# Designing an antibody against ribosomal protein bL21

The surface this antibody Fv covers on bL21, a protein of the bacterial large ribosomal subunit, combines an acidic loop with neighbouring strands that carry hydrophobic side chains and an arginine. All structures and binding changes here are a computational model's predictions, not observations.

Target: MHAIFKTGGKQYRVKAGDEFNVEKLADAEAGSEITFDSVLAVGDGDDIAVGQPLVEGATVKATVVDNHRGPKIIVFKKKRRKKYRKKQGHRQSFTRIRITDVVAG

Starting antibody: VH: QVQLQQSGPEDVKPGASVKISCKASGYSISDDDLAWNWVKQSPGKGLEWLAHIFLIGFADYNPSLKSRATLTVDKSSSTVYLELRSLTSEDSSVYYCARSAYLDGTMQMVYWGQGTTVTVSS VL: DIVMTQTPSSLPVSLGDQASISCRSSQSLVNRKGDNKLEWYLQKPGQSPKLLIYKASNRYSGVPDRFSGSGSGTDFTLKISRVEAEDLGIYYCFQGYTDLFTFGAGTKLELK

The two are predicted to dock like this:
């Protein structure tokens, strides 16, 4: 059973057992269970149900593995009149989840 | 009835890219929630399913494409595109688009384009 | 990957003959609803493929009743009770059970 669901403005193709990063989820603690209901498609092969835009009653269930920040991206700035030595680090925040179940509606 | 019109023949060199179009007509597309498929037919060989895309923009690809393909949809013109990159002589084939419809609750490739011949030669 | 094995690869006939084409899948095509996810397509000379049969036995709209599909699980048959000239071409079986759709190699129905 596969689904396509949307979270954090991105779409993910998933099945039970898949583990990957999504945009940081508010109030998501490691070990907690989350249910996603923004399911765009669910099924297998040619038995797929496609939402308009969502498939009613379909859900994706996941367990939060952890919350972390991605690799540090260094932004180098140089100003014309004086040497600018500040390094700025940017790190994108993520929540790692493991899909536990895909429920068709 | 839905009619599918594909772009014309392509004659290209190895390493090039092609972008094939498939346009639906004869039906309002405002509520098209079905899949658009691409099917390859090599000379002297049978049919191979390559990929499909839903109008929501989600696409699935046959691993045989080795990430060299991209499907896109222009909803305003009811046109689907197949882009194939890094072409070799093995990509010389006829490429069909096929639009799925629901028949008794499942998707079936019901509407087929006329095919687009791609020839990759040095 | 589901391998679809068609026999025969070529089937010479006379007009009016009965014809029988076999398709075997490497695994069961029965879904959770009990449907057989097996299709038959005909590609006439110089034309694109056309759907004939879906769910193993259901004729698509406009397909003559001389075409019949049968079988379940892994073994499927397409029969033509009386071959007409318009039936000549290549027949493909197809599975829609997995997310990686596959065709059989085809059976060419041709005049003797």
């Amino acid at each position: 059973m596969h689904a396509i669901f949307k979270t954090g403005g991105k779409q993910y193709r998933v099945k039970a057992g898949d583990e990957f990063n999504v945009e940081k989820l508010a109030d998501a603690e490691a070990g907690s269970e989350i249910t996603f209901d923004s399911v765009l498609a669910v099924g297998d092969g040619d038995d797929i149900a496609v939402g308009q835009p969502l498939v009613e009653g379909a859900t994706v269930k996941a367990t939060v593995v952890d919350n972390h920040r991605g690799p540090k991206i260094i932004v180098f700035k140089k100003k014309r009149r004086k040497k600018y030595r500040k390094k700025q680090g940017h790190r994108q925040s993520f929540t790692r989840i493991r899909i536990t179940d895909v429920v068709a509606g | 009835q839905v009619q599918l019109q594909q772009s014309g023949p392509e004659d290209v060199k190895p390493g090039a890219s092609v972008k094939i179009s498939c346009k639906a007509s004869g039906y309002s597309i405002s509520d098209d929630d079905l899949a658009w498929n691409w099917v390859k037919q090599s000379p002297g060989k049978g049919l191979e399913w390559l990929a499909h895309i839903f109008l929501i923009g989600f696409a699935d690809y046959n691993p045989s494409l080795k990430s060299r393909a991209t499907l896109t949809v222009d909803k305003s013109s009811s046109t689907v595109y197949l882009e194939l990159r890094s072409l070799t002589s093995e990509d010389s084939s006829v490429y069909y688009c096929a639009r799925s419809a629901y028949l008794d609750g499942t998707m079936q490739m019901v509407y087929w384009g006329q095919g687009t011949t791609v020839t990759v030669s040095s | 990957d589901i391998v679809m094995t068609q026999t025969p690869s070529s089937l010479p006939v006379s007009l009016g003959d009965q014809a029988s084409i076999s398709c075997r899948s490497s695994q069961s095509l029965v879904n959770r609803k009990g449907d057989n996810k097996l299709e038959w397509y005909l590609q006439k000379p110089g034309q694109s493929p056309k759907l004939l049969i879906y769910k193993a036995s259901n004729r698509y709209s406009g397909v003559p009743d001389r075409f019949s599909g049968s079988g379940s699980g892994t073994d499927f048959t397409l029969k033509i009770s009386r071959v007409e000239a318009e039936d000549l071409g290549i027949y493909y079986c197809f599975q829609g059970y997995t997310d990686l759709f596959t065709f059989g190699a085809g059976t060419k129905l041709e005049l003797k």

Numbering is sequential along each chain. Each candidate is built on and compared with the reference, the best design so far.

## The acidic loop and adjoining strands

The light-chain p.Asn31Ser + p.Arg32Gly + p.Glu39Leu + p.Gly96Ile variant is dropped, with far worse predicted binding. No reliable pose emerges. In the reference, Asn31 hydrogen-bonds to target Asp47 and Gly96 pairs backbones with Asp46. Isoleucine may crowd that pairing, though any of the four changes could contribute.

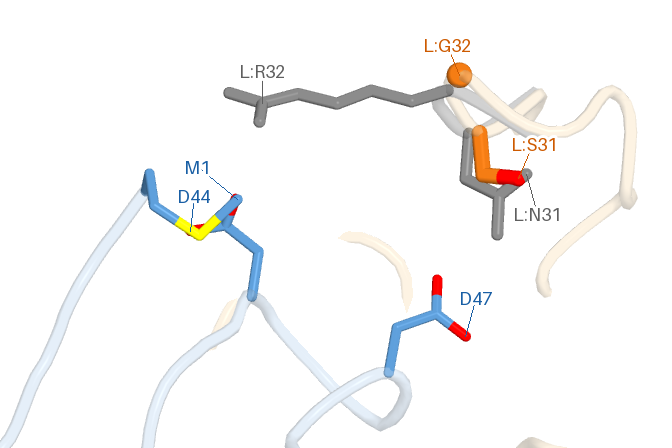
Light-chain p.Asn31Ser + p.Arg32Gly on the reference pose near target Met1, Asp44 and Asp47, with old side chains gray, new ones orange and the target blue. Each close-up shows one of several predicted models, with close polar atoms joined by dashes; the text counts only contacts that most of the models share.

With heavy-chain p.Ala59Ile + p.Met107Trp and light-chain p.Lys37Ser + p.Asp99Tyr, the antibody is predicted to bind more readily, and this becomes the reference. Heavy-chain Ile59 gains a backbone hydrogen bond to target Arg13, while Trp107 keeps the backbone pairing with Asp46 and adds a bond to Ile48's backbone. Light-chain Ser37 replaces salt bridges to Asp46 and Asp47 with a hydrogen bond to Asp46. Tyr99 gives up the Arg13 salt bridge but packs against His2, Asp44 and Gly45. Heavy-chain Phe58 also spreads onto His2, Ala3 and Ala41. Together, packing and backbone bonds seem to outweigh the lost charge pairs.

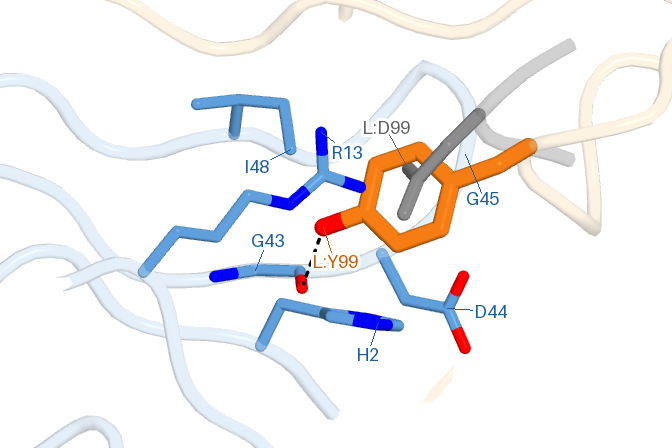
Light-chain p.Asp99Tyr with target His2, Arg13, Asp44 and Gly45.

In the heavy-chain p.Ile56Val + p.Gln108Lys variant, predicted recognition is intact, and the reference stays. Valine keeps target Leu40 and Ala41 and trades Ile4 for Val50, so the hydrophobic patch remains covered. Position 108 only grazes Asp46 as glutamine and finds no steady partner as lysine.

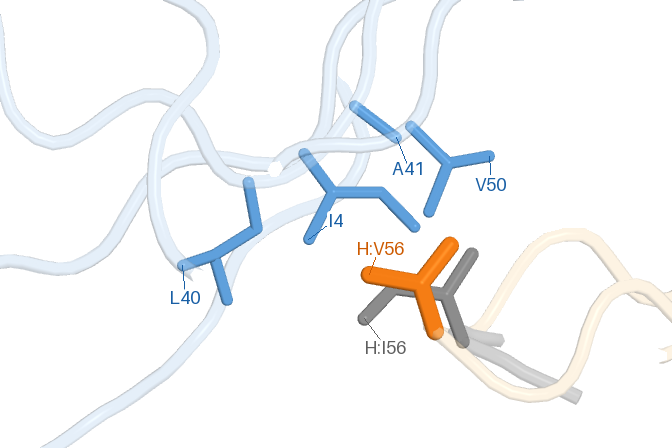
Heavy-chain p.Ile56Val with target Ile4, Leu40, Ala41 and Val50.

For predicted binding, light-chain p.Lys33Asn + p.Tyr97Ser is a step backward. Lys33 lies against target Asp47 and forms a salt bridge, whereas asparagine offers only a hydrogen bond. Position 97 is marginal either way, making the lost charge the likelier cause.

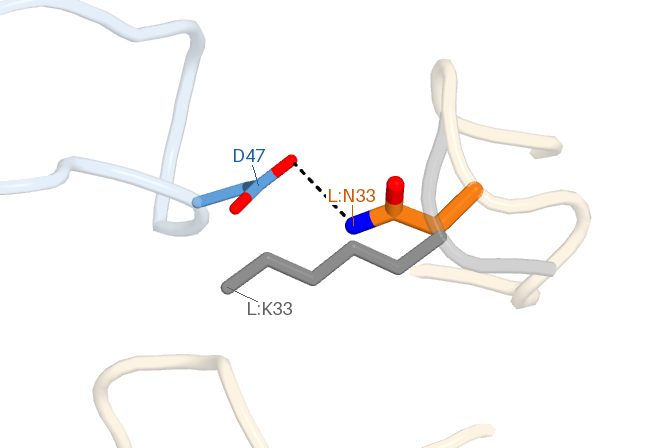
Light-chain p.Lys33Asn with target Asp47.

## CDR-H2 and the hydrophobic patch

The heavy-chain p.Phe54Leu + p.Ile56Gly + p.Phe58Leu variant is set aside, with weaker predicted binding. Leu54 loses target Ile48, and Gly56 loses Ile4, Leu40 and Ala41. Leu58 retains only Ile4 and Arg13 from the ring's broad footprint, and heavy-chain Ile59's backbone bond disappears. Shrinking all three probably removes too much hydrophobic contact.

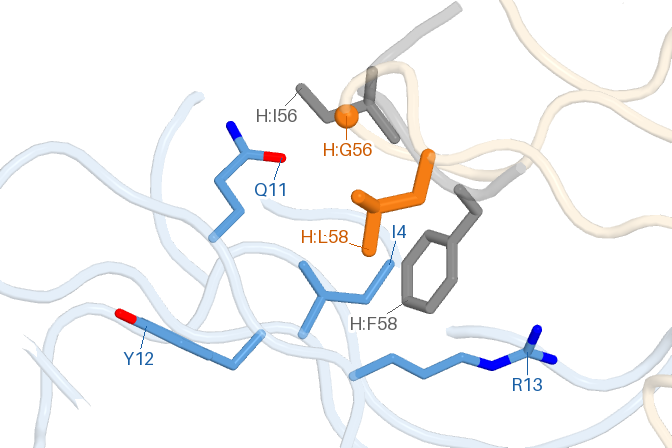
Heavy-chain p.Ile56Gly + p.Phe58Leu near target Ile4, Gln11 and Arg13, with the old binder overlaid on the new pose.

Given heavy-chain p.Gly57Tyr and light-chain p.Thr98Asn, the antibody is expected to bind less readily. Tyr57 packs against target Ile4, Ala41 and Val50, where glycine only brushes Ile4, and position 98 stays peripheral. The contacts don't explain the loss, although glycine may permit a loop shape that tyrosine strains.

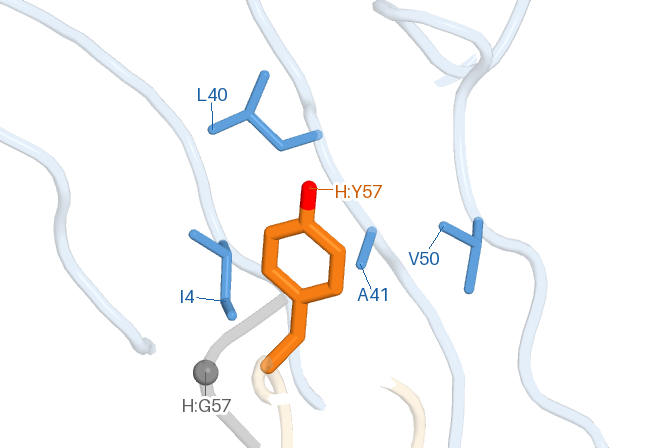
Heavy-chain p.Gly57Tyr with target Ile4, Leu40, Ala41 and Val50.

## Around target Asp47, Gly45 and Arg13

In the light-chain p.Arg32Asp + p.Phe101Tyr variant, modelled recognition is far poorer, with no dependable pose. Arg32 forms a salt bridge with target Asp47 in the reference, so aspartate plausibly turns attraction into repulsion. Tyr101 also adds a hydroxyl to a ring that rests on Gly45.

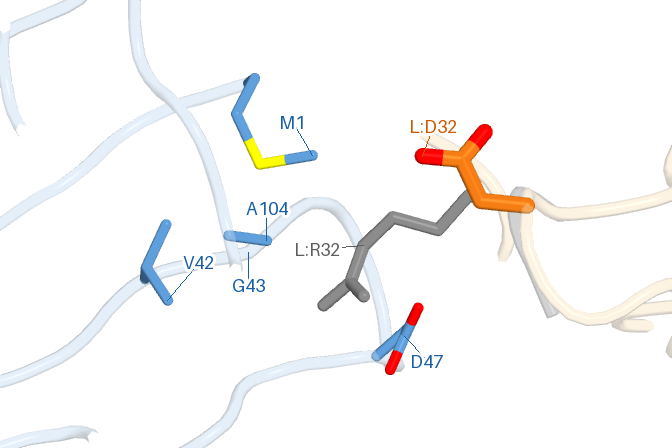
Light-chain p.Arg32Asp on the reference pose near target Met1 and Asp47.

Heavy-chain p.Ile59Pro with light-chain p.Phe101Trp is a large step backward in predicted binding. The model cannot place this candidate confidently. Proline lacks a backbone NH and restricts the chain, which could disrupt the bond to target Arg13, while tryptophan may be too large against Gly45.

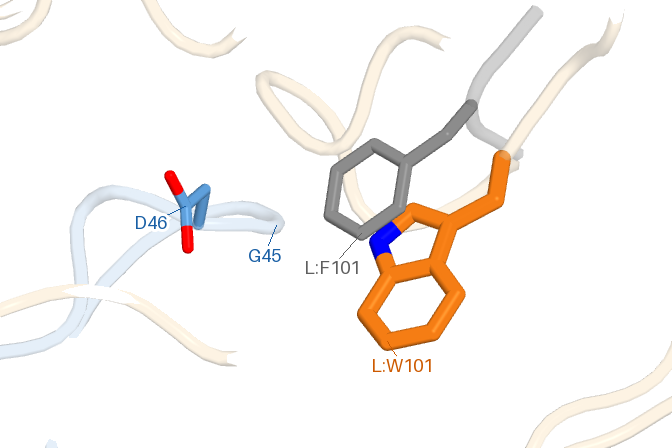
Light-chain p.Phe101Trp with target Gly45 and Asp46.

The variant with heavy-chain p.Ile59Arg and light-chain p.Arg32Lys is dropped for worse predicted binding. Arg59 loses the backbone bond to target Arg13, perhaps through like-charge repulsion. Lys32 rests on Met1 without bridging to Asp47, so keeping the positive charge does not preserve the interaction here.

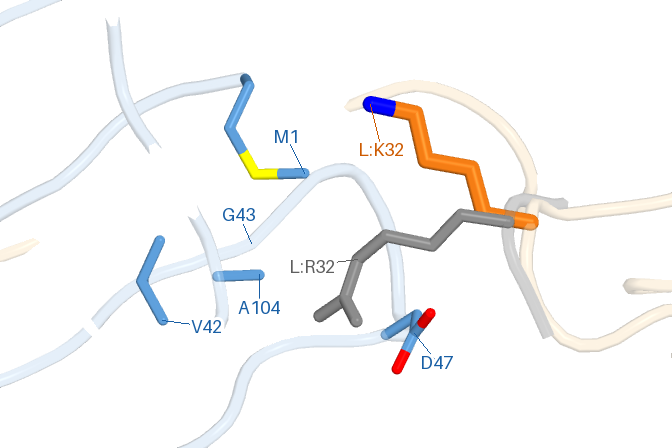
Light-chain p.Arg32Lys with target Met1 and Asp47.

## The rim and the target backbone

With heavy-chain p.Asp32Leu + p.Leu34Asp + p.Ser100Leu, the antibody is predicted to bind more readily, and all three carry forward. Leu32 comes just within reach of target Val50, Gly51 and Gln52, while positions 34 and 100 have no steady target contact before or after. Heavy-chain Thr106 even loses its packing on Asp47, so the contacts leave this gain unexplained.

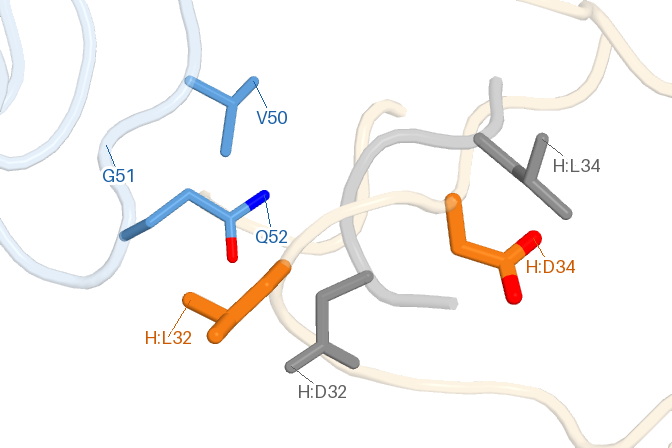
Heavy-chain p.Asp32Leu + p.Leu34Asp near target Val50, Gly51 and Gln52.

In the variant with heavy-chain p.Asp60Thr + p.Trp107Phe and light-chain p.Gly96Tyr + p.Phe101Ile, predicted recognition is far poorer. No trustworthy pose is available to apportion blame. Threonine cannot keep Asp60's salt bridge to target Arg13, and phenylalanine lacks the indole NH that probably bonds to Ile48's backbone. Tyr96 may crowd the pairing with Asp46, and Ile101 removes the ring over Gly45.

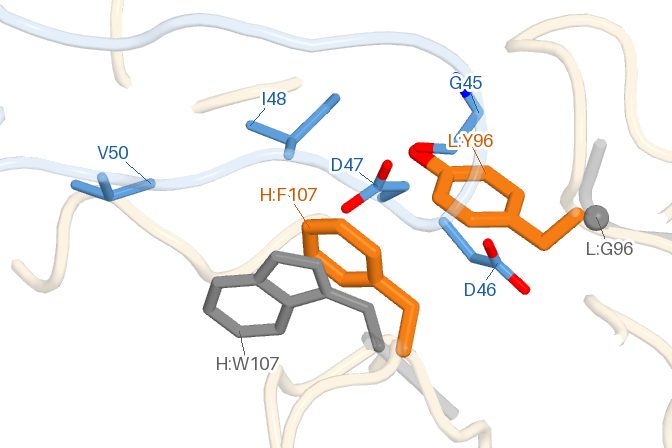
Heavy-chain p.Trp107Phe and light-chain p.Gly96Tyr on the reference pose near target Gly45, Asp46 and Ile48.

Heavy-chain p.Tyr102Arg with light-chain p.Glu39Asn is a predicted improvement and becomes the reference. Tyr102 only skims target Ile48, whereas arginine, a long and flexible donor, hydrogen-bonds to its backbone. Asn39 makes no steady contact but removes a negative charge near Asp46. This candidate alone cannot separate the two effects.

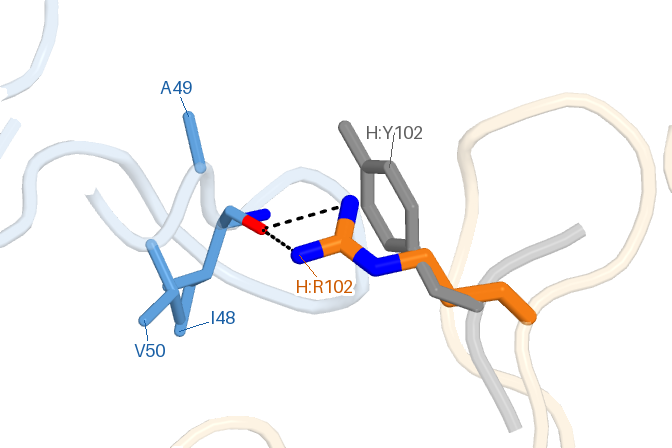
Heavy-chain p.Tyr102Arg with target Ile48, Ala49 and Val50.

The variant with heavy-chain p.Ile59Leu + p.Gly105Asn + p.Gln108Leu and light-chain p.Tyr97Phe shows no predicted gain or loss and is not retained. Leu59 preserves the backbone bond to target Arg13. The other positions at most graze the acidic loop, which probably explains their tolerance.

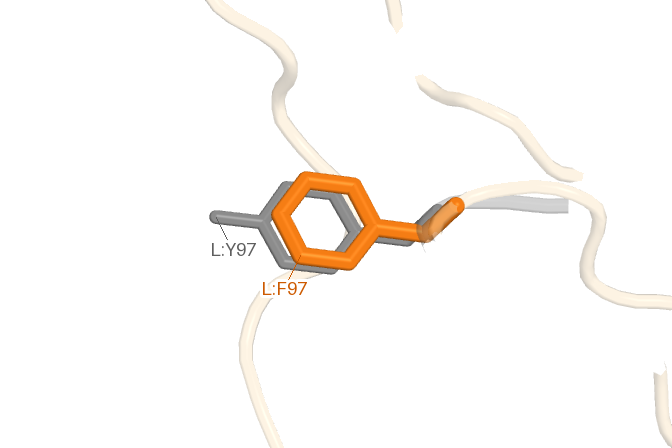
Light-chain p.Tyr97Phe, with no target residue close enough to draw.

## Between the hydrophobic patch and the loop

With heavy-chain p.Ile56Val + p.Thr106Ser and light-chain p.Asn39Glu, the antibody is expected to bind as before, so the reference stays. Val56 trades target Ile4 for Leu40, and Ser106 still packs on Asp46. Glu39 restores the like charge near Asp46 with no evident cost.

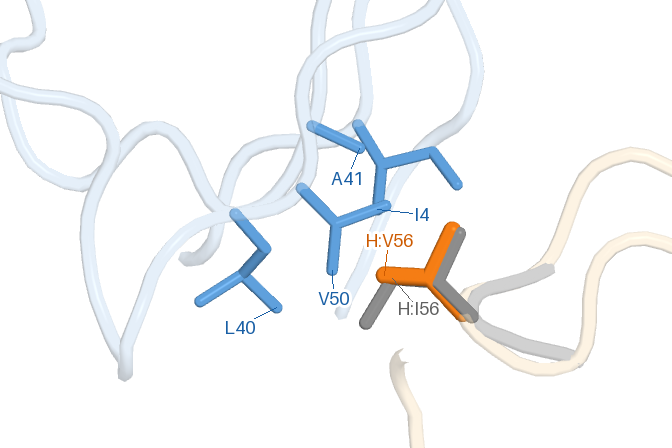
Heavy-chain p.Ile56Val beside target Ile4, Leu40, Ala41 and Val50.

In the variant with heavy-chain p.Ile56Val and light-chain p.Phe101Ser, modelled recognition is intact, and neither change is adopted. Val56 loses target Ile4 but holds Ala41 and Val50. Ser101 gives up Gly45, so that ring contact appears dispensable. The earlier losses involving position 101 may reflect crowding or the accompanying changes.

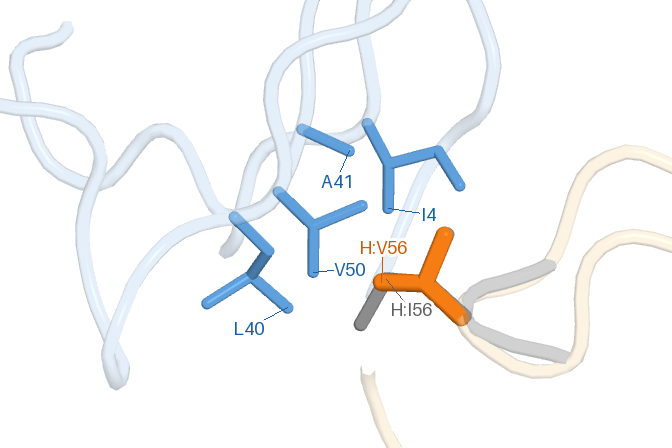
Heavy-chain p.Ile56Val near target Ile4, Leu40, Ala41 and Val50.

Heavy-chain p.Ile56Val with light-chain p.Asn39Glu is neither a predicted gain nor a loss, leaving the reference in place. Val56 again covers target Ala41 and Val50, and Glu39 sits near Asp46. Since valine is repeatedly tolerated, this reversal suggests that heavy-chain Arg102 supplies most of the earlier gain it shares with Asn39.

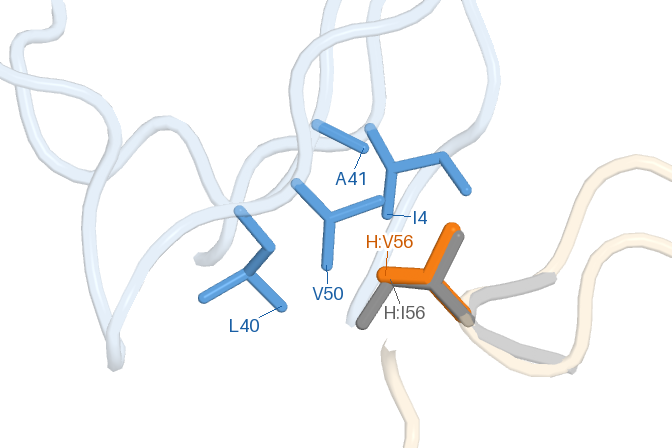
Heavy-chain p.Ile56Val shown with target Ile4, Leu40, Ala41 and Val50.

The variant with heavy-chain p.Gly57Lys + p.Phe58Thr + p.Thr106Ser and light-chain p.Tyr99Trp is dropped, with far worse predicted binding and no credible pose. Ser106 is tolerated in another candidate, so suspicion falls elsewhere. Threonine can hardly replace Phe58's broad packing, Lys57 brings positive charge near target Arg13, and Trp99 enlarges the ring against His2.

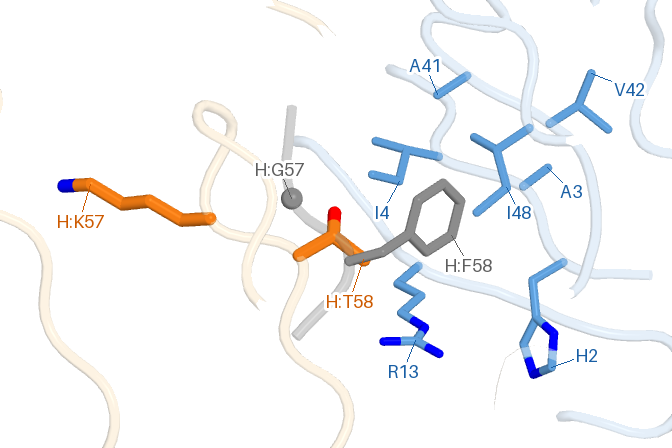
Heavy-chain p.Gly57Lys + p.Phe58Thr on the reference pose near target His2, Ile4, Arg13 and Ile48.

## What bL21 asks of a binder

The best design has a confidently modelled interface and far better predicted binding than the start. It carries heavy-chain p.Asp32Leu + p.Leu34Asp + p.Ala59Ile + p.Ser100Leu + p.Tyr102Arg + p.Met107Trp and light-chain p.Lys37Ser + p.Glu39Asn + p.Asp99Tyr.

Final antibody: VH: QVQLQQSGPEDVKPGASVKISCKASGYSISDLDDAWNWVKQSPGKGLEWLAHIFLIGFIDYNPSLKSRATLTVDKSSSTVYLELRSLTSEDSSVYYCARLARLDGTWQMVYWGQGTTVTVSS VL: DIVMTQTPSSLPVSLGDQASISCRSSQSLVNRKGDNSLNWYLQKPGQSPKLLIYKASNRYSGVPDRFSGSGSGTDFTLKISRVEAEDLGIYYCFQGYTYLFTFGAGTKLELK

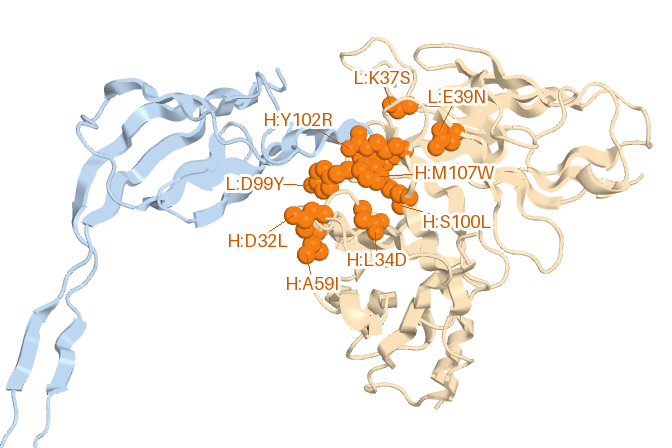
The final complex, with target pale blue, binder pale orange and side chains that differ from the start as orange spheres.

The predictions favor hydrophobic cover from heavy-chain Phe54, isoleucine or valine at 56, and especially Phe58, which spans target His2, Ala3, Ile4, Arg13, Ala41 and Ile48. Target Arg13 suits a salt bridge from heavy-chain Asp60 and a backbone bond from isoleucine or leucine at 59. Ile48's backbone suits donors such as heavy-chain Arg102 and Trp107.

At the acidic loop, they favor light-chain Arg32 and Lys33 against target Asp47, Ser37 beside Asp46, and Tyr99 along His2 and Asp44. Heavy-chain Trp107 and light-chain Gly96 both pair with Asp46's backbone.

They argue against shrinking the CDR-H2 hydrophobic residues together, removing the positive charges at Asp47, putting proline or arginine at heavy-chain 59, or adding bulk at heavy-chain Gly57 or light-chain Gly96. Because every candidate combines changes, these single-position preferences remain inferences.